# A helical minibinder against LolA

The target was the cell envelope biogenesis protein LolA from Campylobacterales: MRFFLAALFVSASLFAAPKDITSFNAKFIQTITDDNGKTIRYNGEIWASKPQNALWVYQKPIQKSVYVNGQKITVIEPAIEQVTLRTLENEIDFLAIVQKAKKVDNERYAATVKGQTYTVTFKNDVLASISYTDGFDNKVLIQFTAPVQNKPIDATRFKALIPADYDIIKG

The starting design was a minibinder of 76 residues in three helices: DIDPDEFLEAFGDEYLYKVLKFYKEKEVSKESLEELAMEFLLKARYEYGFPGVEYDQVMEIFERFAEEYKDILEKE

Here is the predicted structure of the unmutated complex.
Amino acid sequence: MRFFLAALFVSASLFAAPKDITSFNAKFIQTITDDNGKTIRYNGEIWASKPQNALWVYQKPIQKSVYVNGQKITVIEPAIEQVTLRTLENEIDFLAIVQKAKKVDNERYAATVKGQTYTVTFKNDVLASISYTDGFDNKVLIQFTAPVQNKPIDATRFKALIPADYDIIKG
Amino acid sequence: DIDPDEFLEAFGDEYLYKVLKFYKEKEVSKESLEELAMEFLLKARYEYGFPGVEYDQVMEIFERFAEEYKDILEKE
Repeated sequence: MRFFLAALFVSASLFAAPKDITSFNAKFIQTITDDNGKTIRYNGEIWASKPQNALWVYQKPIQKSVYVNGQKITVIEPAIEQVTLRTLENEIDFLAIVQKAKKVDNERYAATVKGQTYTVTFKNDVLASISYTDGFDNKVLIQFTAPVQNKPIDATRFKALIPADYDIIKG
Repeated sequence: DIDPDEFLEAFGDEYLYKVLKFYKEKEVSKESLEELAMEFLLKARYEYGFPGVEYDQVMEIFERFAEEYKDILEKE
């Protein structure tokens, strides 16, 4: 009678940056400050998974769902019964931005994509925040809480289901 | 193409009405109006392509409509 040895794989995670983020789920607080100093704060939940899928569900101050699938953005807004559809020239890849970020100092990482610079922070190797200044000079800060990294996410979560009676706007 | 003033007159009241009704708001604080005005401003600039819309323009329309909204609720 022979015993089978269970192989224990001890994987040494690379800690220089938690660069192998294949999926991400968290609650978020998004603060946008415009060029006049006016501020709005959103909260919600994000799911993101490679390749190039993200869903941002905003809960306050208004409910909306933002689907990002490669070059396609779908915004669903129940209160006004509206769907906005956009096709970008270039793909938006939330996880790739995070993965490409390079250390700037002890606390911060930065990535530049298409002329847009993102500052990324980690806490204990987990994505904690992203910040940037957008093309309208708005300052954007997104802070994550209760993060779950690399747990597989069912692909159907990223499929936008457009209610038939909503107005469709191409933006 | 619609200029920013025409956009605000056509959609500002309708937007605010729909949002307030959806959330079943009985009264609208100044703080809530400021928050919704910022949301509408960002939506106008990012989604509708009206970068010339300004916060004070939105607030003028929203403050005026907020007074009317109270009367609308009393009838409904």

The site spanned several strands of LolA and their adjoining loops. Target residues I32, I40, I62, P78, A79, I80 and F136 offered nonpolar surface, interspersed with polar groups on Y42, K64, E77, Q82, D134 and N138. The binder's second helix made most of the contacts, while its first helix met the loops around target I62 and I80.

Structures and binding outcomes alike were computed predictions, with no affinity measurement behind them. Each design was made from, and compared with, the best one so far, called the current lead.

## The second helix and its flanks

The first design, A10E+S32T+E39D, was predicted to bind more tightly. Of these positions, only 39 touched LolA steadily. Aspartate kept glutamate's hydrogen bond to target Y42 and its packing against Y42 and I62, while giving up a salt bridge to target K64 and a close approach to E77. The shorter acid may have fitted better, though the other swaps could have contributed. All three were carried forward.

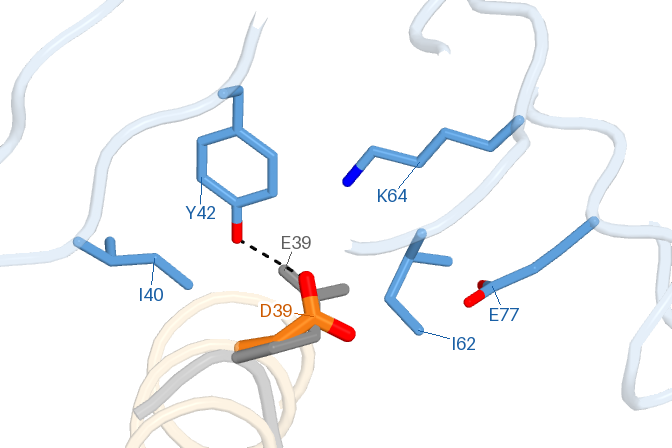
E39D among target I40, Y42, I62, K64 and E77, with the old side chain gray, the new one orange and target residues blue. Only one of the repeated predictions is pictured each time, with dashes for its possible hydrogen bonds; the text follows the consensus of the predictions, so the two can differ.

Y23V+Y55D was predicted to bind far more weakly. Binder Y23 had rested against target Q63 and hydrogen-bonded to its backbone, whereas the short valine made no lasting contact. D55 formed a salt bridge with target K38 but also brought negative charge near target D34. Either the lost tyrosine contact or the new repulsion could have been costly.

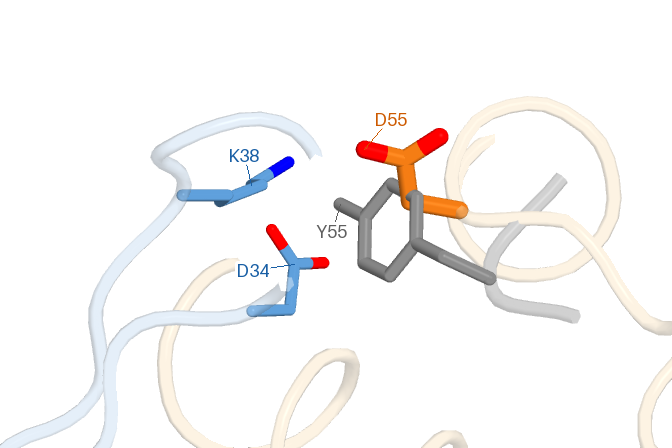
Y55D beside target D34 and K38.

E25I+R45K was predicted to be helpful. Loop position 25 had no stable contact before or after, and K45 lay against target F136 as arginine had, so the contacts did not explain the gain. Both swaps joined the current lead. In this lead's model, binder D39 sat near target E77, which cast doubt on relief of repulsion as a reason for the earlier improvement.

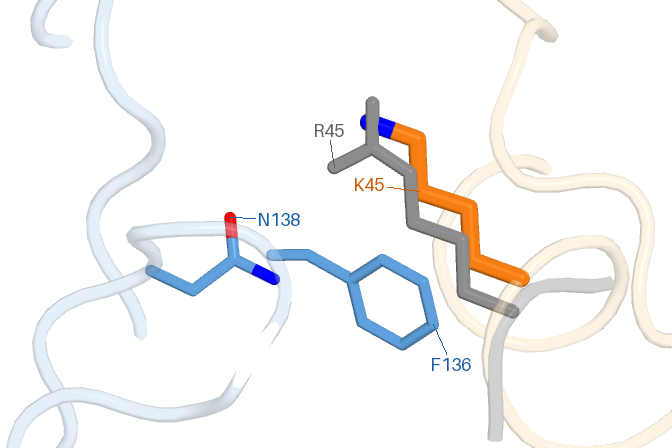
R45K beside target F136 and N138.

## Around target I62 and K38

E14L+L36F+I61V was predicted to be harmless, with binding about unchanged. Phenylalanine at binder position 36 covered target I62 as leucine had, one hydrophobic side chain standing in for another. Binder positions 14 and 61 remained outside the interface. With no clear gain, the swaps were not kept.

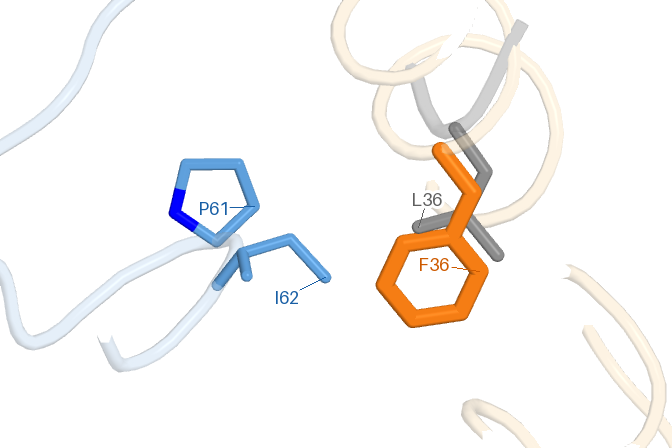
L36F beside target P61 and I62.

With Y23F+M38K+D39E, the design was predicted to bind much more weakly. F23 preserved the ring's packing but lacked the hydroxyl that had bonded to the backbone of target Q63. Binder M38 had spanned target D34, K38 and I40; lysine retained only I40, adding a hydrogen bond to the backbone of target T39. E39 had the same partners as D39. The missing hydroxyl, a positive charge near the target's own K38 and the longer acid were all plausible liabilities.

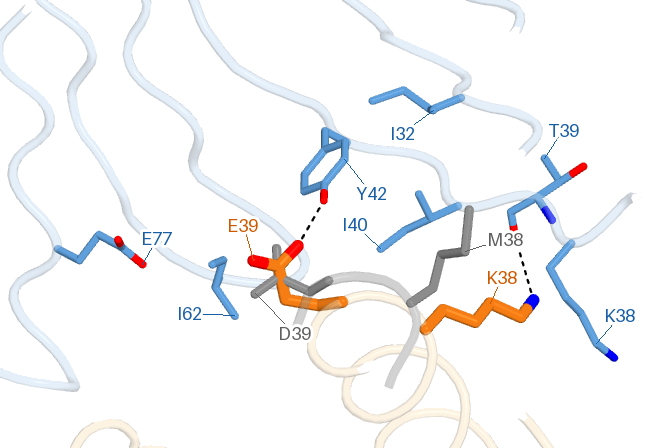
D39E and M38K with target I32, K38, T39, I40, Y42, I62 and E77.

L36F+Y55F was predicted to bind about as tightly as the current lead. F36 met target I62, and F55 leaned on target K38 just as tyrosine had. The hydroxyl at binder position 55 therefore appeared dispensable, consistent with a contact made through the ring.

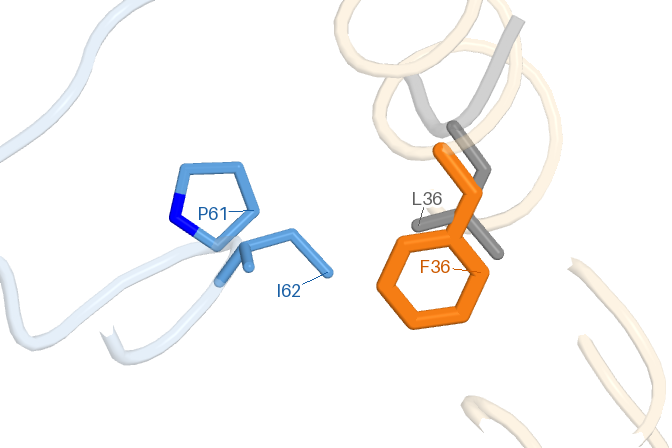
L36F with target P61 and I62.

## Along the first two helices

E47D+G49S+F50L was predicted to be very harmful. Binder E47 had hydrogen-bonded to target T84, while loop residues G49 and F50 had no regular partner on LolA. The variant could not be placed reliably, so its contacts were unknown. A shorter acid might have fallen short of T84, or replacing glycine might have strained the binder's loop.

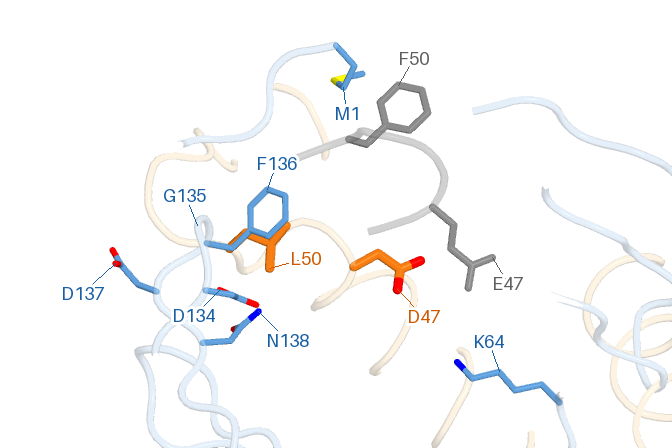
E47D and F50L laid onto the current lead's pose, with target M1, K64, D134, G135, F136, D137 and N138.

The design carrying E34M+L36E+L42W was predicted to bind far more weakly, and its position on LolA was also uncertain. In the current lead, L36 and L42 touched target I62 and I32 respectively, and E34 lay off the interface. Putting a charge against one isoleucine and a bulky indole against the other could each have spoiled the fit.

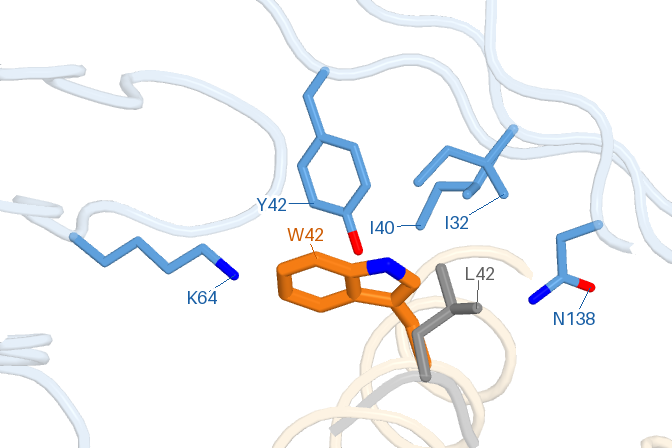
L42W superimposed on the current lead's pose, with target I32, I40, Y42, K64 and N138.

Y15V+E34M was predicted to be strongly harmful. Binder Y15 had only grazed target I62, E77 and I80, valine grazed I80 alone, and position 34 stayed out of contact. These small local changes hardly explained the result. Farther away, binder K43 lost its hydrogen bond to target Q82, and K45 and Y46 lost packing against target F136 and D134 respectively, suggesting an indirect shift of the second helix.

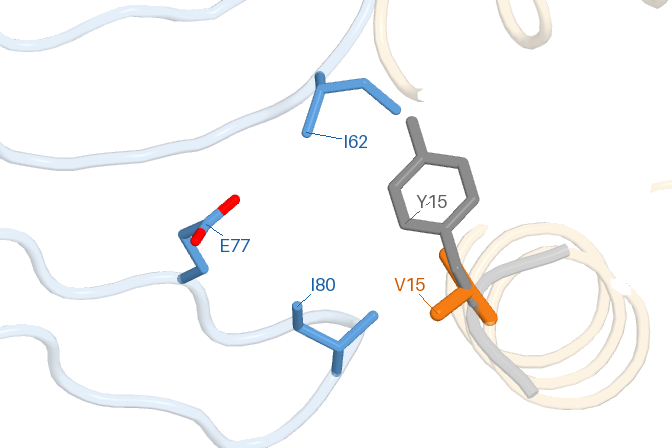
Y15V near target I62, E77 and I80.

F22L+Y46H+E47Q was predicted to bind more weakly. Binder F22 had covered target P78 and A79, but leucine reached only A79. H46 retained tyrosine's contacts with target F136 and N138, yet lost the packing and hydrogen bond with D134 and a backbone hydrogen bond to target R86. Q47 still bonded to target T84. The two smaller side chains were thus the likelier causes, although neither was tested alone.

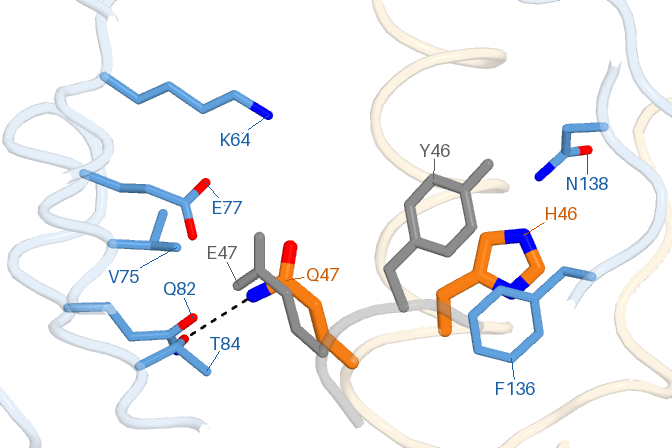
Y46H and E47Q with target K64, V75, E77, Q82, T84, F136 and N138.

## From target I62 across the strands

L36F+E54T left predicted binding essentially unchanged. F36 maintained the contact with target I62, and neither residue at loop position 54 engaged LolA. On the first helix, Y23 gained a contact with target A79 while V19 drew away from target I62, at no apparent net cost.

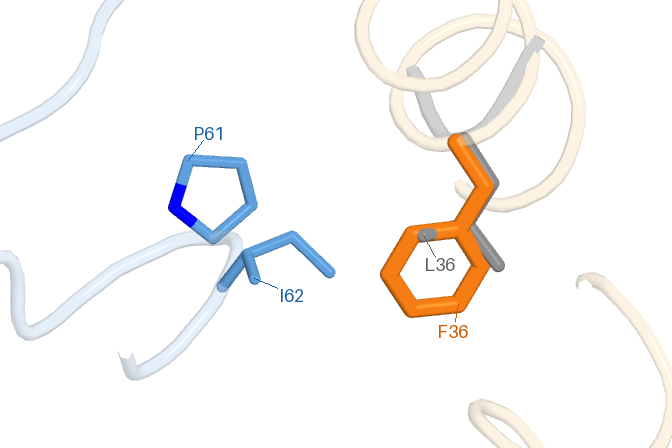
L36F next to target P61 and I62.

E31K+L36F was predicted to be harmless. The charge reversal at binder position 31 lay outside the interface, and F36 took over leucine's packing against target I62. Binder K43 lost its hydrogen bond to target Q82, which suggested that this bond alone was not decisive.

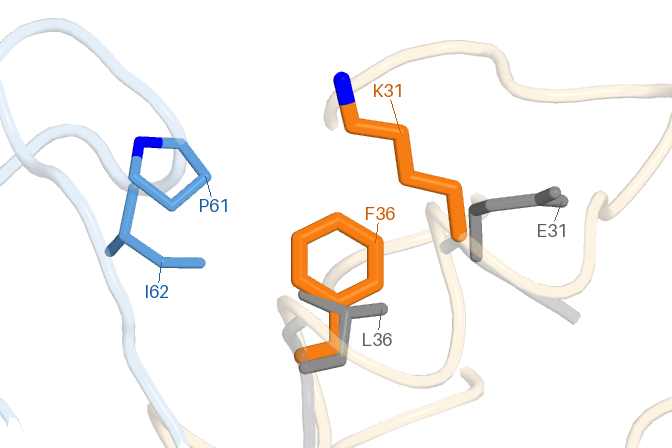
L36F and E31K, shown with target P61 and I62.

With E35Y+L42R+E47S, binding was predicted to be much weaker. Y35 kept glutamate's contact with target I40 but not with P61. R42 still touched target I32, and added packing against target Y42 and a salt bridge to D134. S47 merely brushed target T84, without the former hydrogen bond. The new salt bridge did not rescue the combination, perhaps because holding a charge beside a nonpolar patch cost it favorable contact with water.

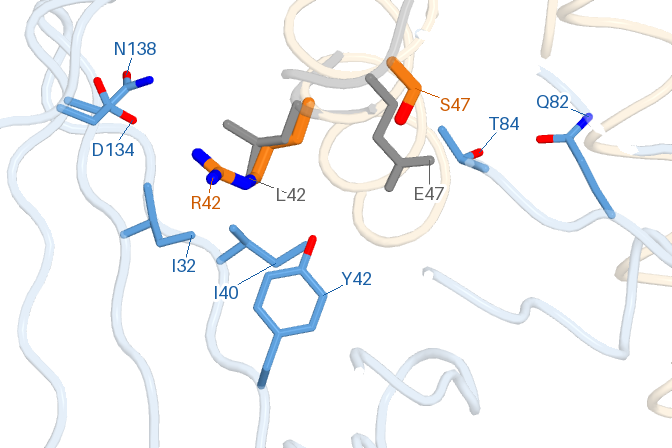
L42R and E47S with target I32, I40, Y42, Q82, T84, D134 and N138.

L36I+K43S+K45F was predicted to be very harmful. Binder K43 had paired with target E77, lain against I80 and hydrogen-bonded to Q82; serine scarcely reached E77. I36 made only glancing contact with target I62, while F45 preserved the packing against target F136. Losing the lysine plausibly left target E77 uncompensated near the binder's acids, though the poorer packing of β-branched isoleucine may also have mattered.

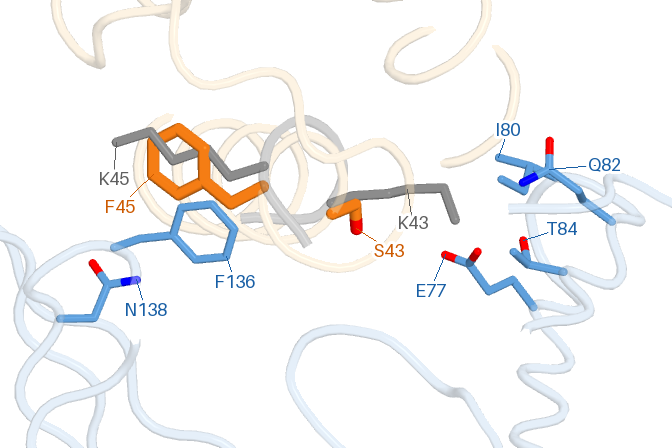
K43S and K45F with target E77, I80, Q82, T84, F136 and N138.

## The binder's periphery and the patch at target Y42 and I62

E54T+Y69L was predicted to bind about as tightly as the current lead. Neither binder position, one in a loop and one in the third helix, held a contact with LolA before or after the swaps, which fitted the lack of effect.

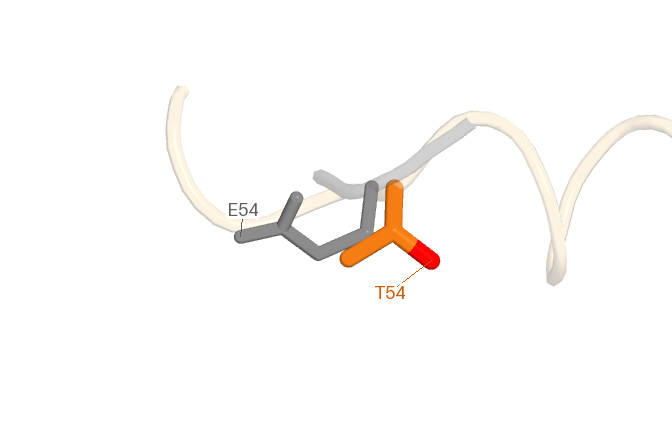
E54T, with no target residue near enough to be drawn.

F22I+D39E+F50V was predicted to bind far more weakly. I22 touched target A79 but lost P78, as leucine had. E39 kept aspartate's contacts and regained the salt bridge to target K64, which was evidently not enough to offset the combined changes. Position 50 remained off the interface, although it might have supported the binder's own structure. The missing ring at 22 was the most visible loss.

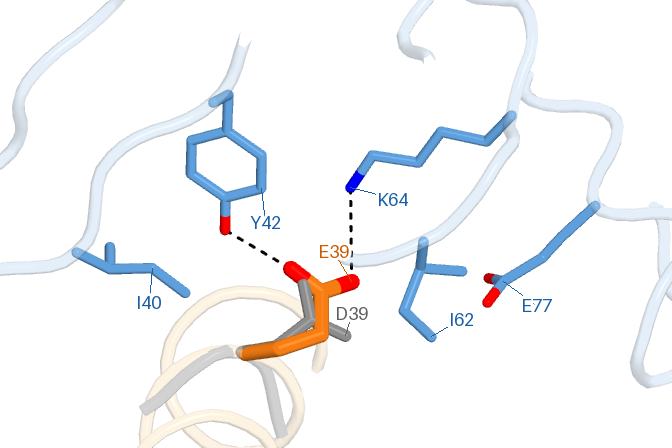
D39E among target I40, Y42, I62, K64 and E77.

E35W+D39Y+G49V was predicted to be strongly harmful. W35 kept the contact with target P61 and exchanged target I40 for I62. Y39 hydrogen-bonded to target E77 but abandoned target Y42 altogether. V49, like glycine, had no steady partner. The loss of the Y42 interaction, crowding by two large rings or strain in the binder's loop could have outweighed the removal of a charge repulsion.

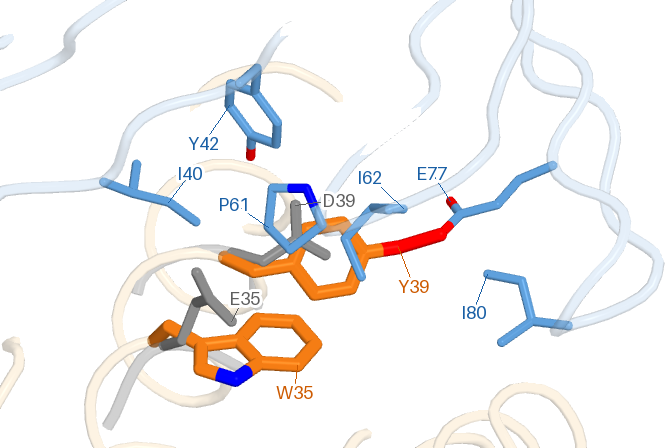
D39Y and E35W with target I40, Y42, P61, I62, E77 and I80.

E14L+L36F was predicted to be harmless. F36 rested against target I62, and position 14 stayed clear of LolA. Binder K18 gained a salt bridge to target E81 while Y48 lost its packing against target Q82, with no evident net benefit.

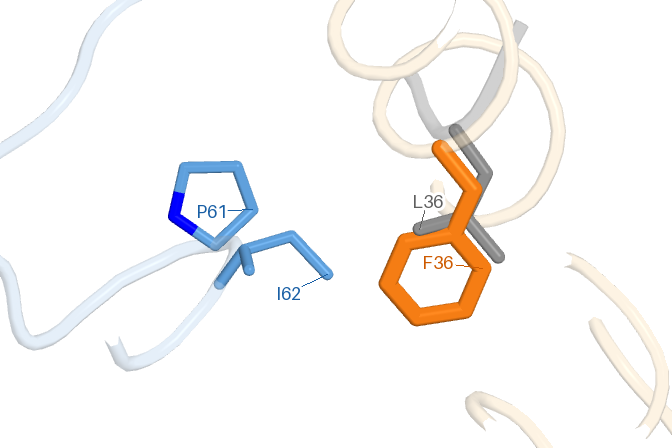
L36F alongside target P61 and I62.

## The whole interface

The best design carried A10E+E25I+S32T+E39D+R45K. It was predicted to bind more tightly than the starting design, and its interface was modelled with confidence.

Its sequence was: DIDPDEFLEEFGDEYLYKVLKFYKIKEVSKETLEELAMDFLLKAKYEYGFPGVEYDQVMEIFERFAEEYKDILEKE

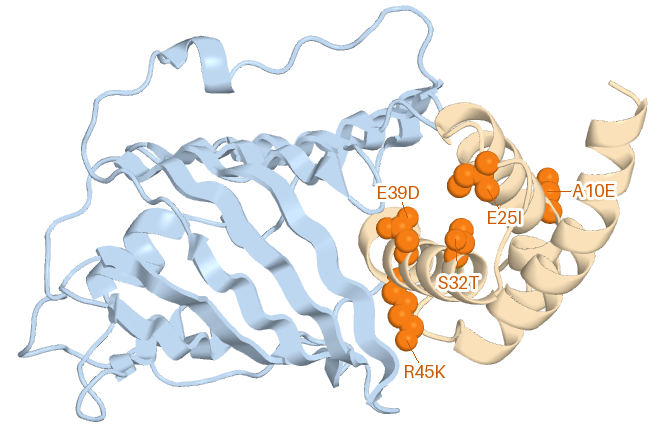
The final complex, with LolA pale blue, the binder pale orange and side chains that differ from the start as orange spheres.

The predictions favored a second helix that matched LolA's mixture of nonpolar and polar groups. On the binder, this meant methionine at 38 against target I40, leucine at 42 against I32, a short acid at 39 bonded to Y42, and lysine at 43 opposite E77. Tyrosine at 46 linked target D134, F136 and N138, and position 47 appeared to need a polar side chain long enough to reach target T84. On the first helix, the predictions favored F22 over target P78 and A79, and Y23 with its hydroxyl on the backbone of target Q63. Because swaps came in groups, these individual preferences remained inferences.

Binder position 36 accepted leucine or phenylalanine, and 55 accepted tyrosine or phenylalanine. The predictions went against designs that shrank the interface aromatics, shortened K43 or E47, or put charges at 36, 38, 42 or 55, even when a new salt bridge formed. They also favored retaining Y15, G49 and F50, despite how little these residues touched the target.